# Antibody substitutions at a helical site on a YARHG domain

The site on this YARHG domain-containing protein from Hyphomicrobiales poses a problem of mixed chemistry. Its helices present small alanines and other nonpolar side chains among arginines and amides, so a binder must cover hydrophobic surface while accommodating charges and hydrogen-bonding groups. Nothing here has been made or tested, and all structures and binding effects are computed.

Target sequence: MKTGRFIALAGALLTFSSAAYADCYEVFGCTERDRFNFEQLANGPNCEFLYMMRNRIYQQHQYCFKTARAIATLGNDNCRFNDVNQVPLSGVERANAATILQVEHAKGCPE

Starting antibody Fv: VH: QVQLQQSGPELVRPGASVKMSCKASGYTFTDDFIHWVKQRPGQALEWIGMIFPGDGLTTLNQKFRGKATLNVDKSSNTAYMQLSSLTSEDSAVYYCAREDYYLGYWGQGTTLTVSS VL: DIQMTQSPASLSASVGETVTITCRASENIDPAGTWYQQKQGKSPQLLVYNTDNLEEGVPSRFSGSGSGTQFSLKINSLQPEDFGGYFCQHQELDRVTFGGGTKLEVK

The predicted pose of the binder on its target:
């Protein structure tokens, strides 16, 4: 078959988290303990990757997505929780989700 | 146990600025967003914005950009809102609220009167 | 931006009656809406979150329901202490939207 298309989303494709499914990005840090920098996010990932980063925060807590876009992008396999506002985010995770969304808005991303 | 204690009423002239405070206790101040909400007499609640005390990340309702400035002092567990270029339209009760998944904990409100 | 339309703006009812207050969002909201009670001169108090979950301490005569773009607050067997203001709300990561409010007056 065709060569496995390695998408060099820079060290970001090394989304392998050490434990507990926490995402860690080489440039930005780990979602559960490092505050992401607006300028680094604005100058790096494209809109679709930003969307995935933001929603991965909820997927890591087994959130069940409701929108067609989120389901198509991330799926709902093994999800358990239907209330987005009761997903047990840390304060840092909650703030990182807000920062990523602000970058999506600043870049004119869809939605 | 969770308490948000707001500063007292303010009477100010048009064109002035005012700074009001919201002192938090009973939880870890740096972990939760603090929201600010405006309510004119007999009117609906209007969201001004929010601030994350951990690093000062601020988001404002577009309507209040240039009007409101949000800050925190982590050493005193206090959030601040400054309103500038005051007009009679700014006369209202202003609330702070703690986001613990929902806006479940509210301060008692600060009444601002802008009068000639 | 999501807009919230709350109805009715004002409602008169007698003790013992059942009343329903409704909010309609300009687009499908998920999670659903939140309800607050506000007595005159007081800060808002959370009643219902995520459409149909009662906050601790809220009497069982209050209930929430809804789906899609609409959600409602129902008060069965209205009591004198239930008169006051009611607001719906929706919360997103970067903004909060309130409905216009309902003034519930005891007849």

Numbering is sequential along each chain rather than following an antibody scheme. Each mutant is compared with the parent, the best design up to that point.

## 1. Light-chain P31F

Light-chain Pro31 rests against target Val84. The predicted effect of P31F on the binder's hold is to loosen it. The antibody adopts a different pose, with phenylalanine against target Arg80 and Phe81, suggesting that the ring fits poorly in the original arrangement.

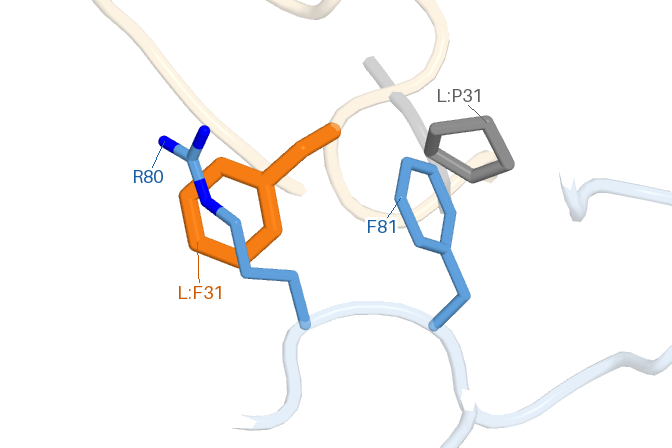
Light-chain P31F (old side chain gray, new orange) with target Arg80 and Phe81 (blue), the old binder overlaid on the new pose. The close-ups each come from a single predicted structure, whose polar contacts are dashed; the text counts only contacts that most of the models share.

## 2. Light-chain E92M

Light-chain Glu92 only grazes target Arg94. Applied to the parent, E92M is predicted to be binding-neutral. Methionine is equally peripheral, so the charge probably contributes little.

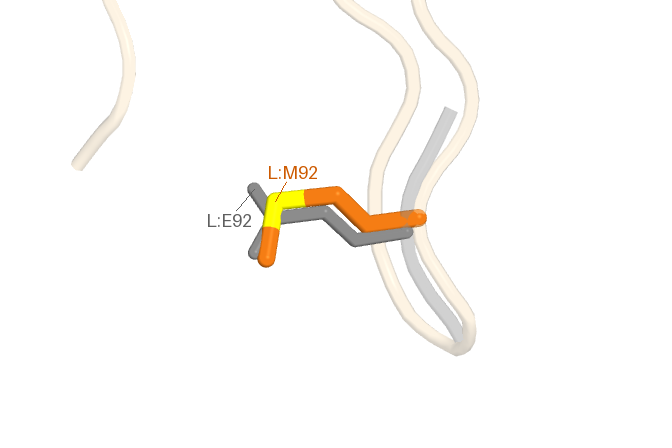
Light-chain E92M, with no target residue near enough to draw.

## 3. Light-chain P31S

P31S puts a small polar residue in place of the proline against target Val84. The mutant shows no predicted gain or loss. Serine just brushes target Asp83, and contacts with target Arg54, Lys66 and Asn85 lapse elsewhere. Proline's packing appears dispensable if its replacement is small.

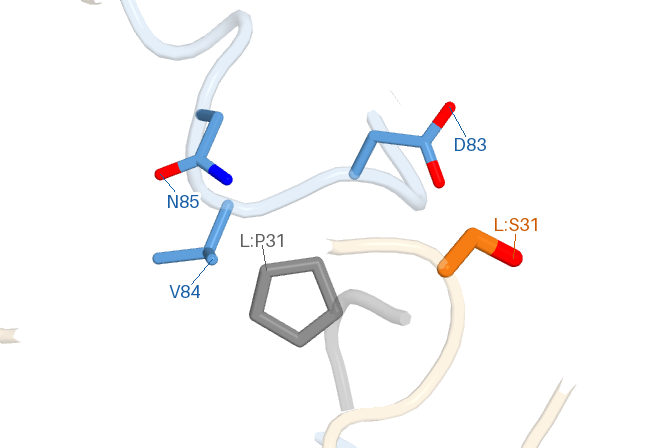
Light-chain P31S with target Asp83, Val84 and Asn85.

## 4. Heavy-chain D55R

Heavy-chain Asp55 forms a salt bridge with target Arg35. With D55R, predicted target engagement falls far below the parent's. The model cannot place the antibody reliably, plausibly because an attractive charge pair has become a repulsive one.

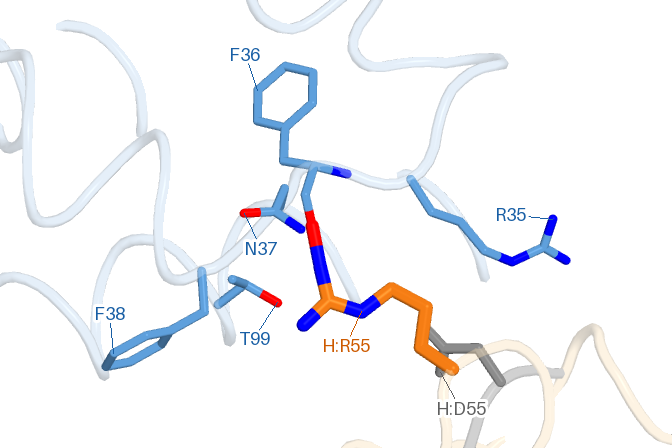
Heavy-chain D55R with target Arg35, Phe36, Asn37, Phe38 and Thr99.

## 5. Heavy-chain F33I / light-chain R95Y

Heavy-chain Phe33 lies against target Arg94 and Ala95, while light-chain Arg95 hardly reaches target His105. F33I/R95Y greatly weakens predicted binding. No dependable pose emerges. Losing the aromatic packing is a plausible cause, but neither substitution is tried alone.

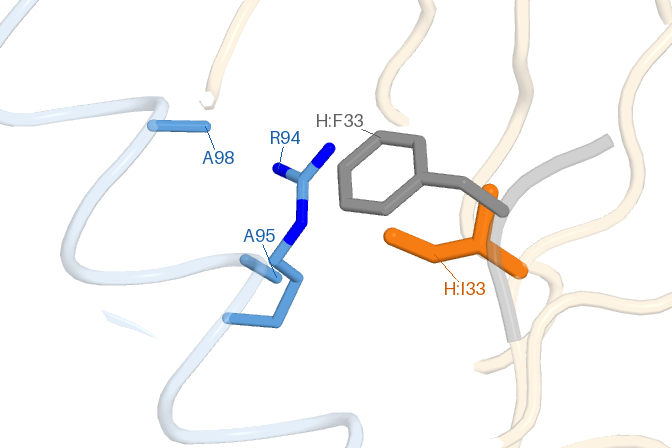
Heavy-chain F33I with target Arg94, Ala95 and Ala98.

## 6. Light-chain D30F

Light-chain Asp30 sits against target Lys66. On this prediction, D30F would make binding no different. Phenylalanine finds no lasting partner, which suggests that the lysine contact is worth little.

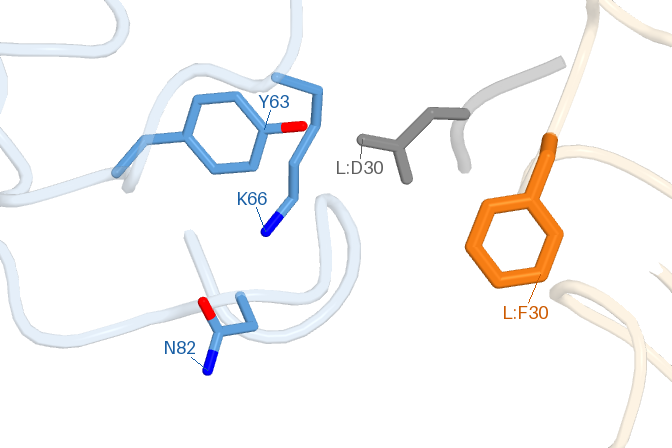
Light-chain D30F with target Tyr63, Lys66 and Asn82.

## 7. Light-chain N50R

Light-chain Asn50 hydrogen-bonds to target Asp83. N50R gives a looser predicted hold. Arginine lies along target Asn85 and Gln86 instead of pairing with the aspartate, and light-chain Leu93 loses target Arg54. The side chain may be too long to use the nearby charge.

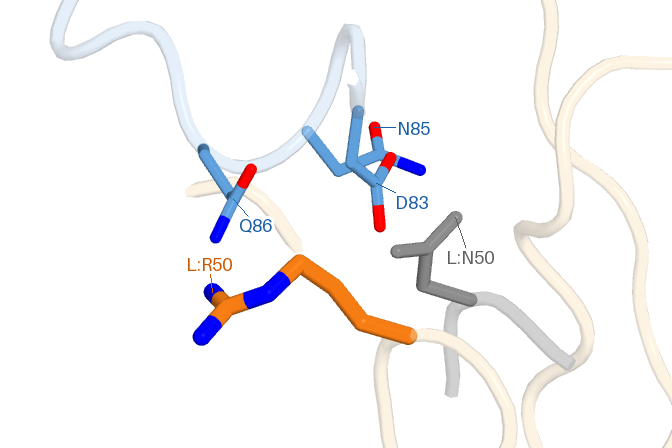
Light-chain N50R with target Asp83, Asn85 and Gln86.

## 8. Heavy-chain T59E/Y101D

Heavy-chain Thr59 hydrogen-bonds to target Gln102, and heavy-chain Tyr101 leans on target Asn85. T59E/Y101D is binding-neutral in the model. Glutamate keeps the Gln102 bond, while aspartate skims target Pro88 and Leu89. Light-chain Asn50 picks up Asn85, and light-chain contacts with target Lys66 and His105 lapse. Gains and losses may cancel.

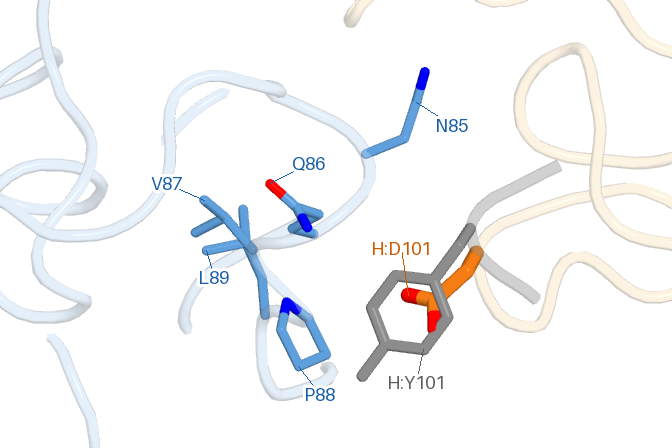
Heavy-chain Y101D with target Asn85 through Leu89.

## 9. Heavy-chain D55E

D55E lengthens the acid paired with target Arg35. The mutant is predicted to bind worse and is dropped. The salt bridge survives and heavy-chain Phe52 reaches Arg35, but the acid's own packing is lost, as is that of heavy-chain Tyr101 against target Asn85. Length seems to matter as well as charge.

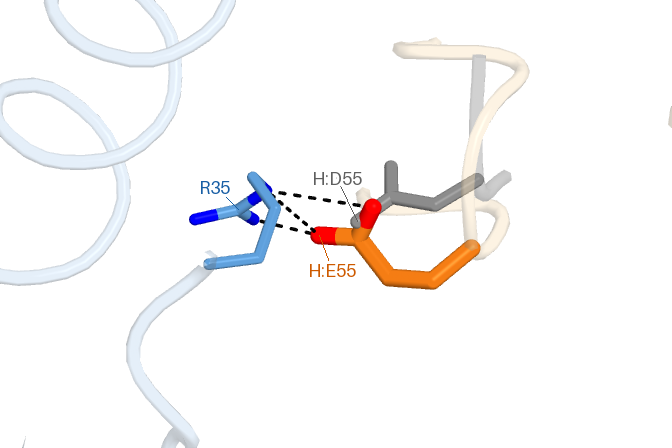
Heavy-chain D55E with target Arg35.

## 10. Heavy-chain L57Y

Heavy-chain Leu57 makes only glancing contact with target Arg35, Ala95, Thr99 and Gln102. L57Y improves predicted engagement, and this mutant becomes the parent. Tyrosine settles against Thr99, probably filling space that leucine leaves open. Heavy-chain Phe52 gains Arg35, and light-chain Asp94 replaces heavy-chain Thr59 in hydrogen-bonding to Gln102.

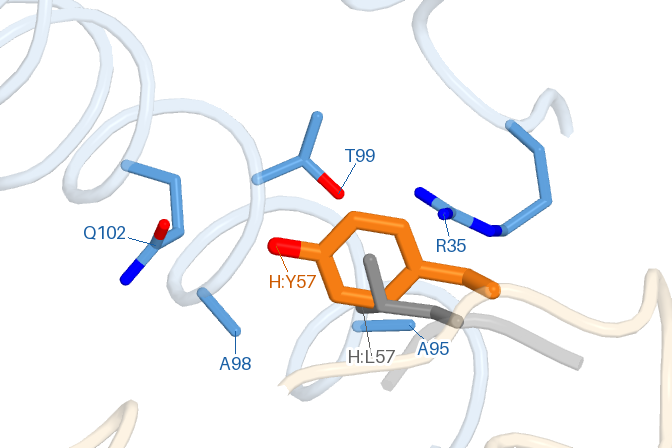
Heavy-chain L57Y with target Arg35, Ala95, Ala98, Thr99 and Gln102.

## 11. Light-chain D94F

Light-chain Asp94 touches target Leu101 and hydrogen-bonds to target Gln102 and His105. D94F weakens predicted binding. The pose shifts, and the ring covers target Ala98, Leu101 and Gln102. This packing apparently cannot make up for the aspartate's hydrogen bonds.

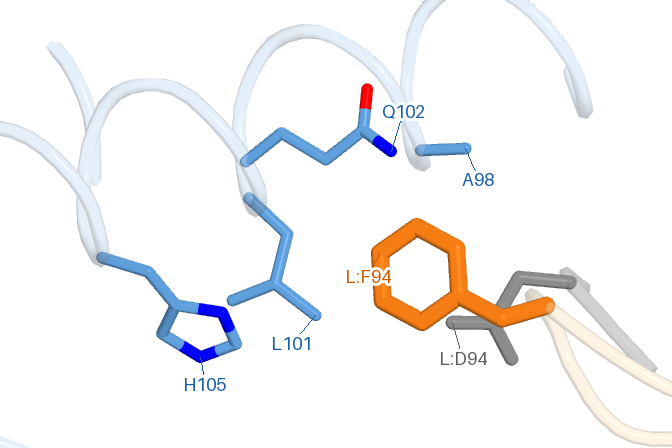
Light-chain D94F with target Ala98, Leu101, Gln102 and His105, the old binder overlaid on the new pose.

## 12. Light-chain L93F

Light-chain Leu93 nestles among target Arg54, Arg94, Ala97 and Leu101, with a backbone hydrogen bond to Arg94. On this prediction, L93F would make binding much weaker. Phenylalanine keeps the bond and also reaches target Tyr58 and Val84. The contacts alone do not explain the loss, though the rigid ring may crowd this partly polar pocket.

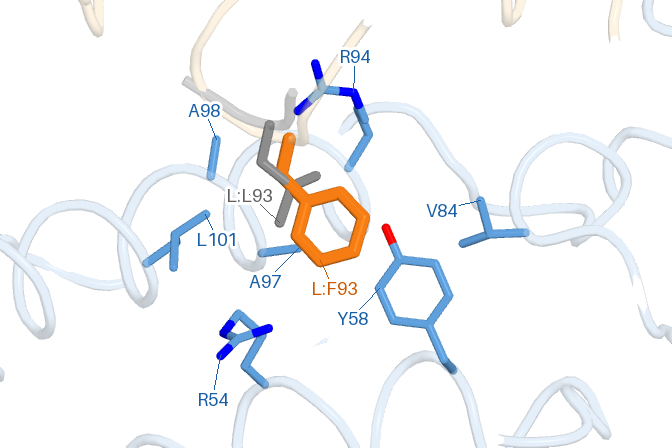
Light-chain L93F with target Arg54, Tyr58, Val84, Arg94, Ala97 and Leu101.

## 13. Light-chain L93Q

L93Q offers the same pocket an amide in place of leucine. The predicted hold is tighter, and the substitution is carried forward. Glutamine keeps the backbone bond and the packing against target Ala97 and Leu101, adding hydrogen bonds to target Arg54 and Tyr58. A slender chain with a polar tip seems to suit both sides of the pocket.

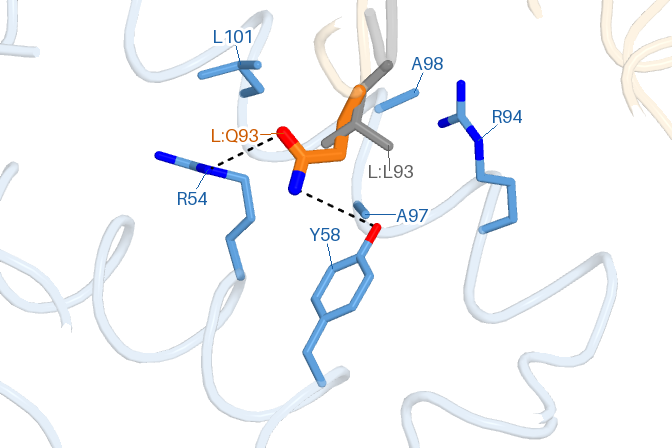
Light-chain L93Q with target Arg54, Tyr58, Arg94, Ala97 and Leu101.

## 14. Heavy-chain Y101G / light-chain R95S

In this parent, heavy-chain Tyr101 touches target Val84 and Asn85 and hydrogen-bonds to the backbone of Val87 and Leu89. Light-chain Arg95 hydrogen-bonds to target His105. Y101G/R95S is predicted to favor binding, and both substitutions are kept.

Both positions largely lose contact. However, heavy-chain Tyr102 takes over the hydrogen bond to target Asp83 from light-chain Asn50, and light-chain Asp30 bonds to target Tyr63. Removing bulk may let neighbors seat better, although neither substitution can be credited alone.

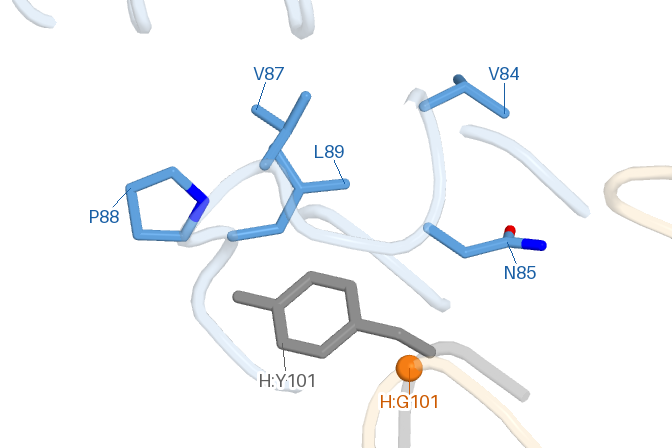
Heavy-chain Y101G with target Val84, Asn85, Val87, Pro88 and Leu89.

## 15. Heavy-chain D31K

Heavy-chain Asp31 lies at the fringe of target Gly91. The D31K mutant is predicted to bind far worse and is dropped. Lysine is just as marginal, yet heavy-chain Phe52 loses target Arg35 and heavy-chain Tyr102 loses target Asp83. Local contacts do not explain this, but added positive charge may be unwelcome on a face bearing arginines.

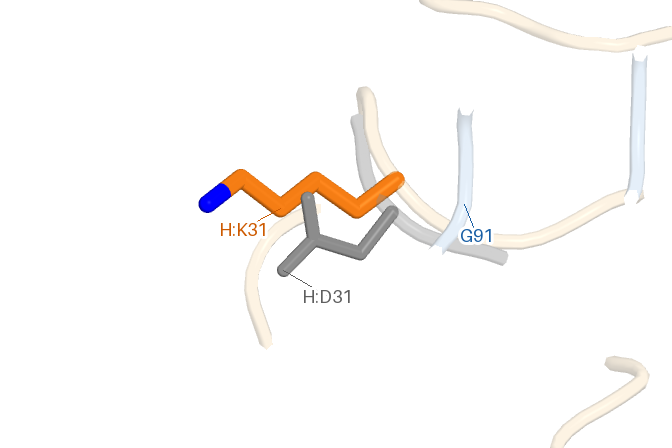
Heavy-chain D31K with target Gly91.

## 16. Heavy-chain G101F / light-chain P31K

Heavy-chain Gly101 scarcely meets target Asn85, while light-chain Pro31 rests on target Val84 and Asn85. G101F/P31K reduces predicted engagement. Phenylalanine contacts Asn85 and Pro88, but lysine finds no stable partner. Heavy-chain Tyr102 stops packing against target Asp83, and the bond to target Tyr63 disappears. Bulk at either position could be responsible.

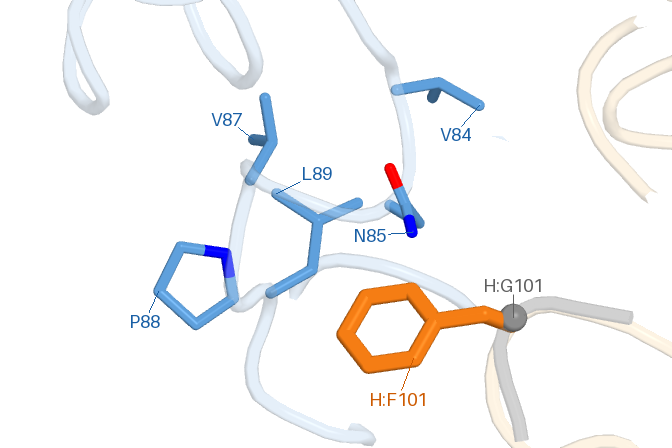
Heavy-chain G101F with target Val84, Asn85, Val87, Pro88 and Leu89.

## 17. Heavy-chain Y57E

Heavy-chain Tyr57 covers target Thr99. Y57E sharply weakens predicted binding. The pose becomes uncertain. Although target Arg35 is nearby, this position probably needs packing surface more than negative charge.

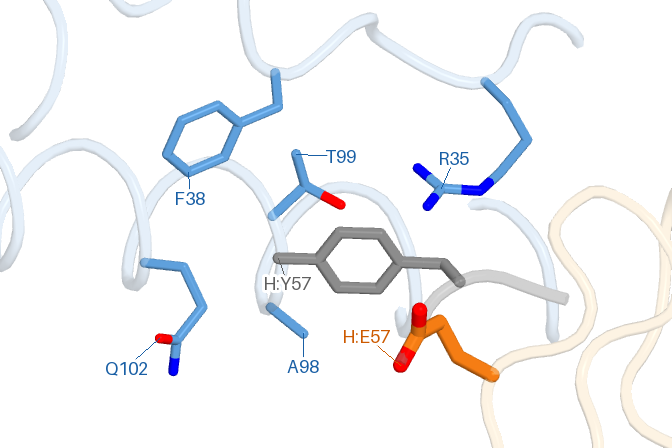
Heavy-chain Y57E with target Arg35, Phe38, Ala98, Thr99 and Gln102.

## What the predictions favor

The best design is mutant 14, combining heavy-chain L57Y/Y101G with light-chain L93Q/R95S. It is predicted to bind far better than the starting antibody, with a confidently modelled interface.

Final sequence: VH: QVQLQQSGPELVRPGASVKMSCKASGYTFTDDFIHWVKQRPGQALEWIGMIFPGDGYTTLNQKFRGKATLNVDKSSNTAYMQLSSLTSEDSAVYYCAREDGYLGYWGQGTTLTVSS VL: DIQMTQSPASLSASVGETVTITCRASENIDPAGTWYQQKQGKSPQLLVYNTDNLEEGVPSRFSGSGSGTQFSLKINSLQPEDFGGYFCQHQEQDSVTFGGGTKLEVK

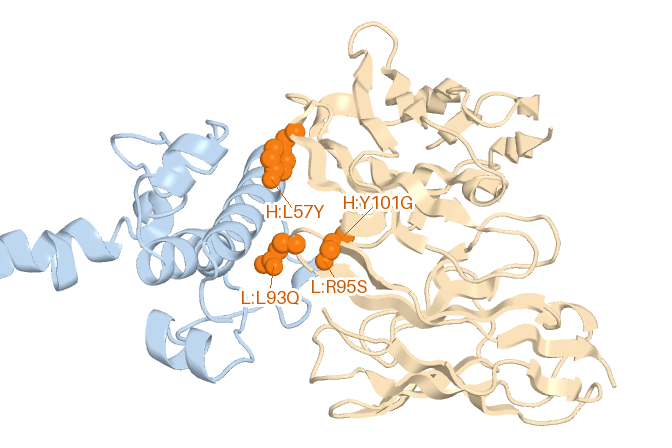
The final complex, with the target pale blue, the binder pale orange and substituted side chains as orange spheres.

On the heavy chain, the predictions favor aromatic cover for the target helix from Gly91 to Thr99, supplied by Phe33, Phe52 and Tyr57. Acids meet the target's arginines: the short Asp55 pairs with Arg35, and Glu99 with Arg94. Heavy-chain Tyr102 engages target Asp83 and Asn85. Phe33, Phe52, Glu99 and Tyr102 are never varied alone, so their roles are read mainly from the structure.

On the light chain, position 93 favors glutamine, packed against target Tyr58, Ala97 and Leu101. Its side-chain hydrogen bonds are not evident in the final model, so their importance is uncertain. Light-chain Asp94 supplies hydrogen bonds to target Gln102 and His105. Small residues at heavy-chain 101 and light-chain 95 are favored as a pair.

The predictions argue against phenylalanine at light-chain 31, 93 or 94, positive charge at heavy-chain 31 or 55 or light-chain 50, and glutamate at heavy-chain 55 or 57. Matching each side chain's size and polarity to its surroundings appears to matter more than adding contacts.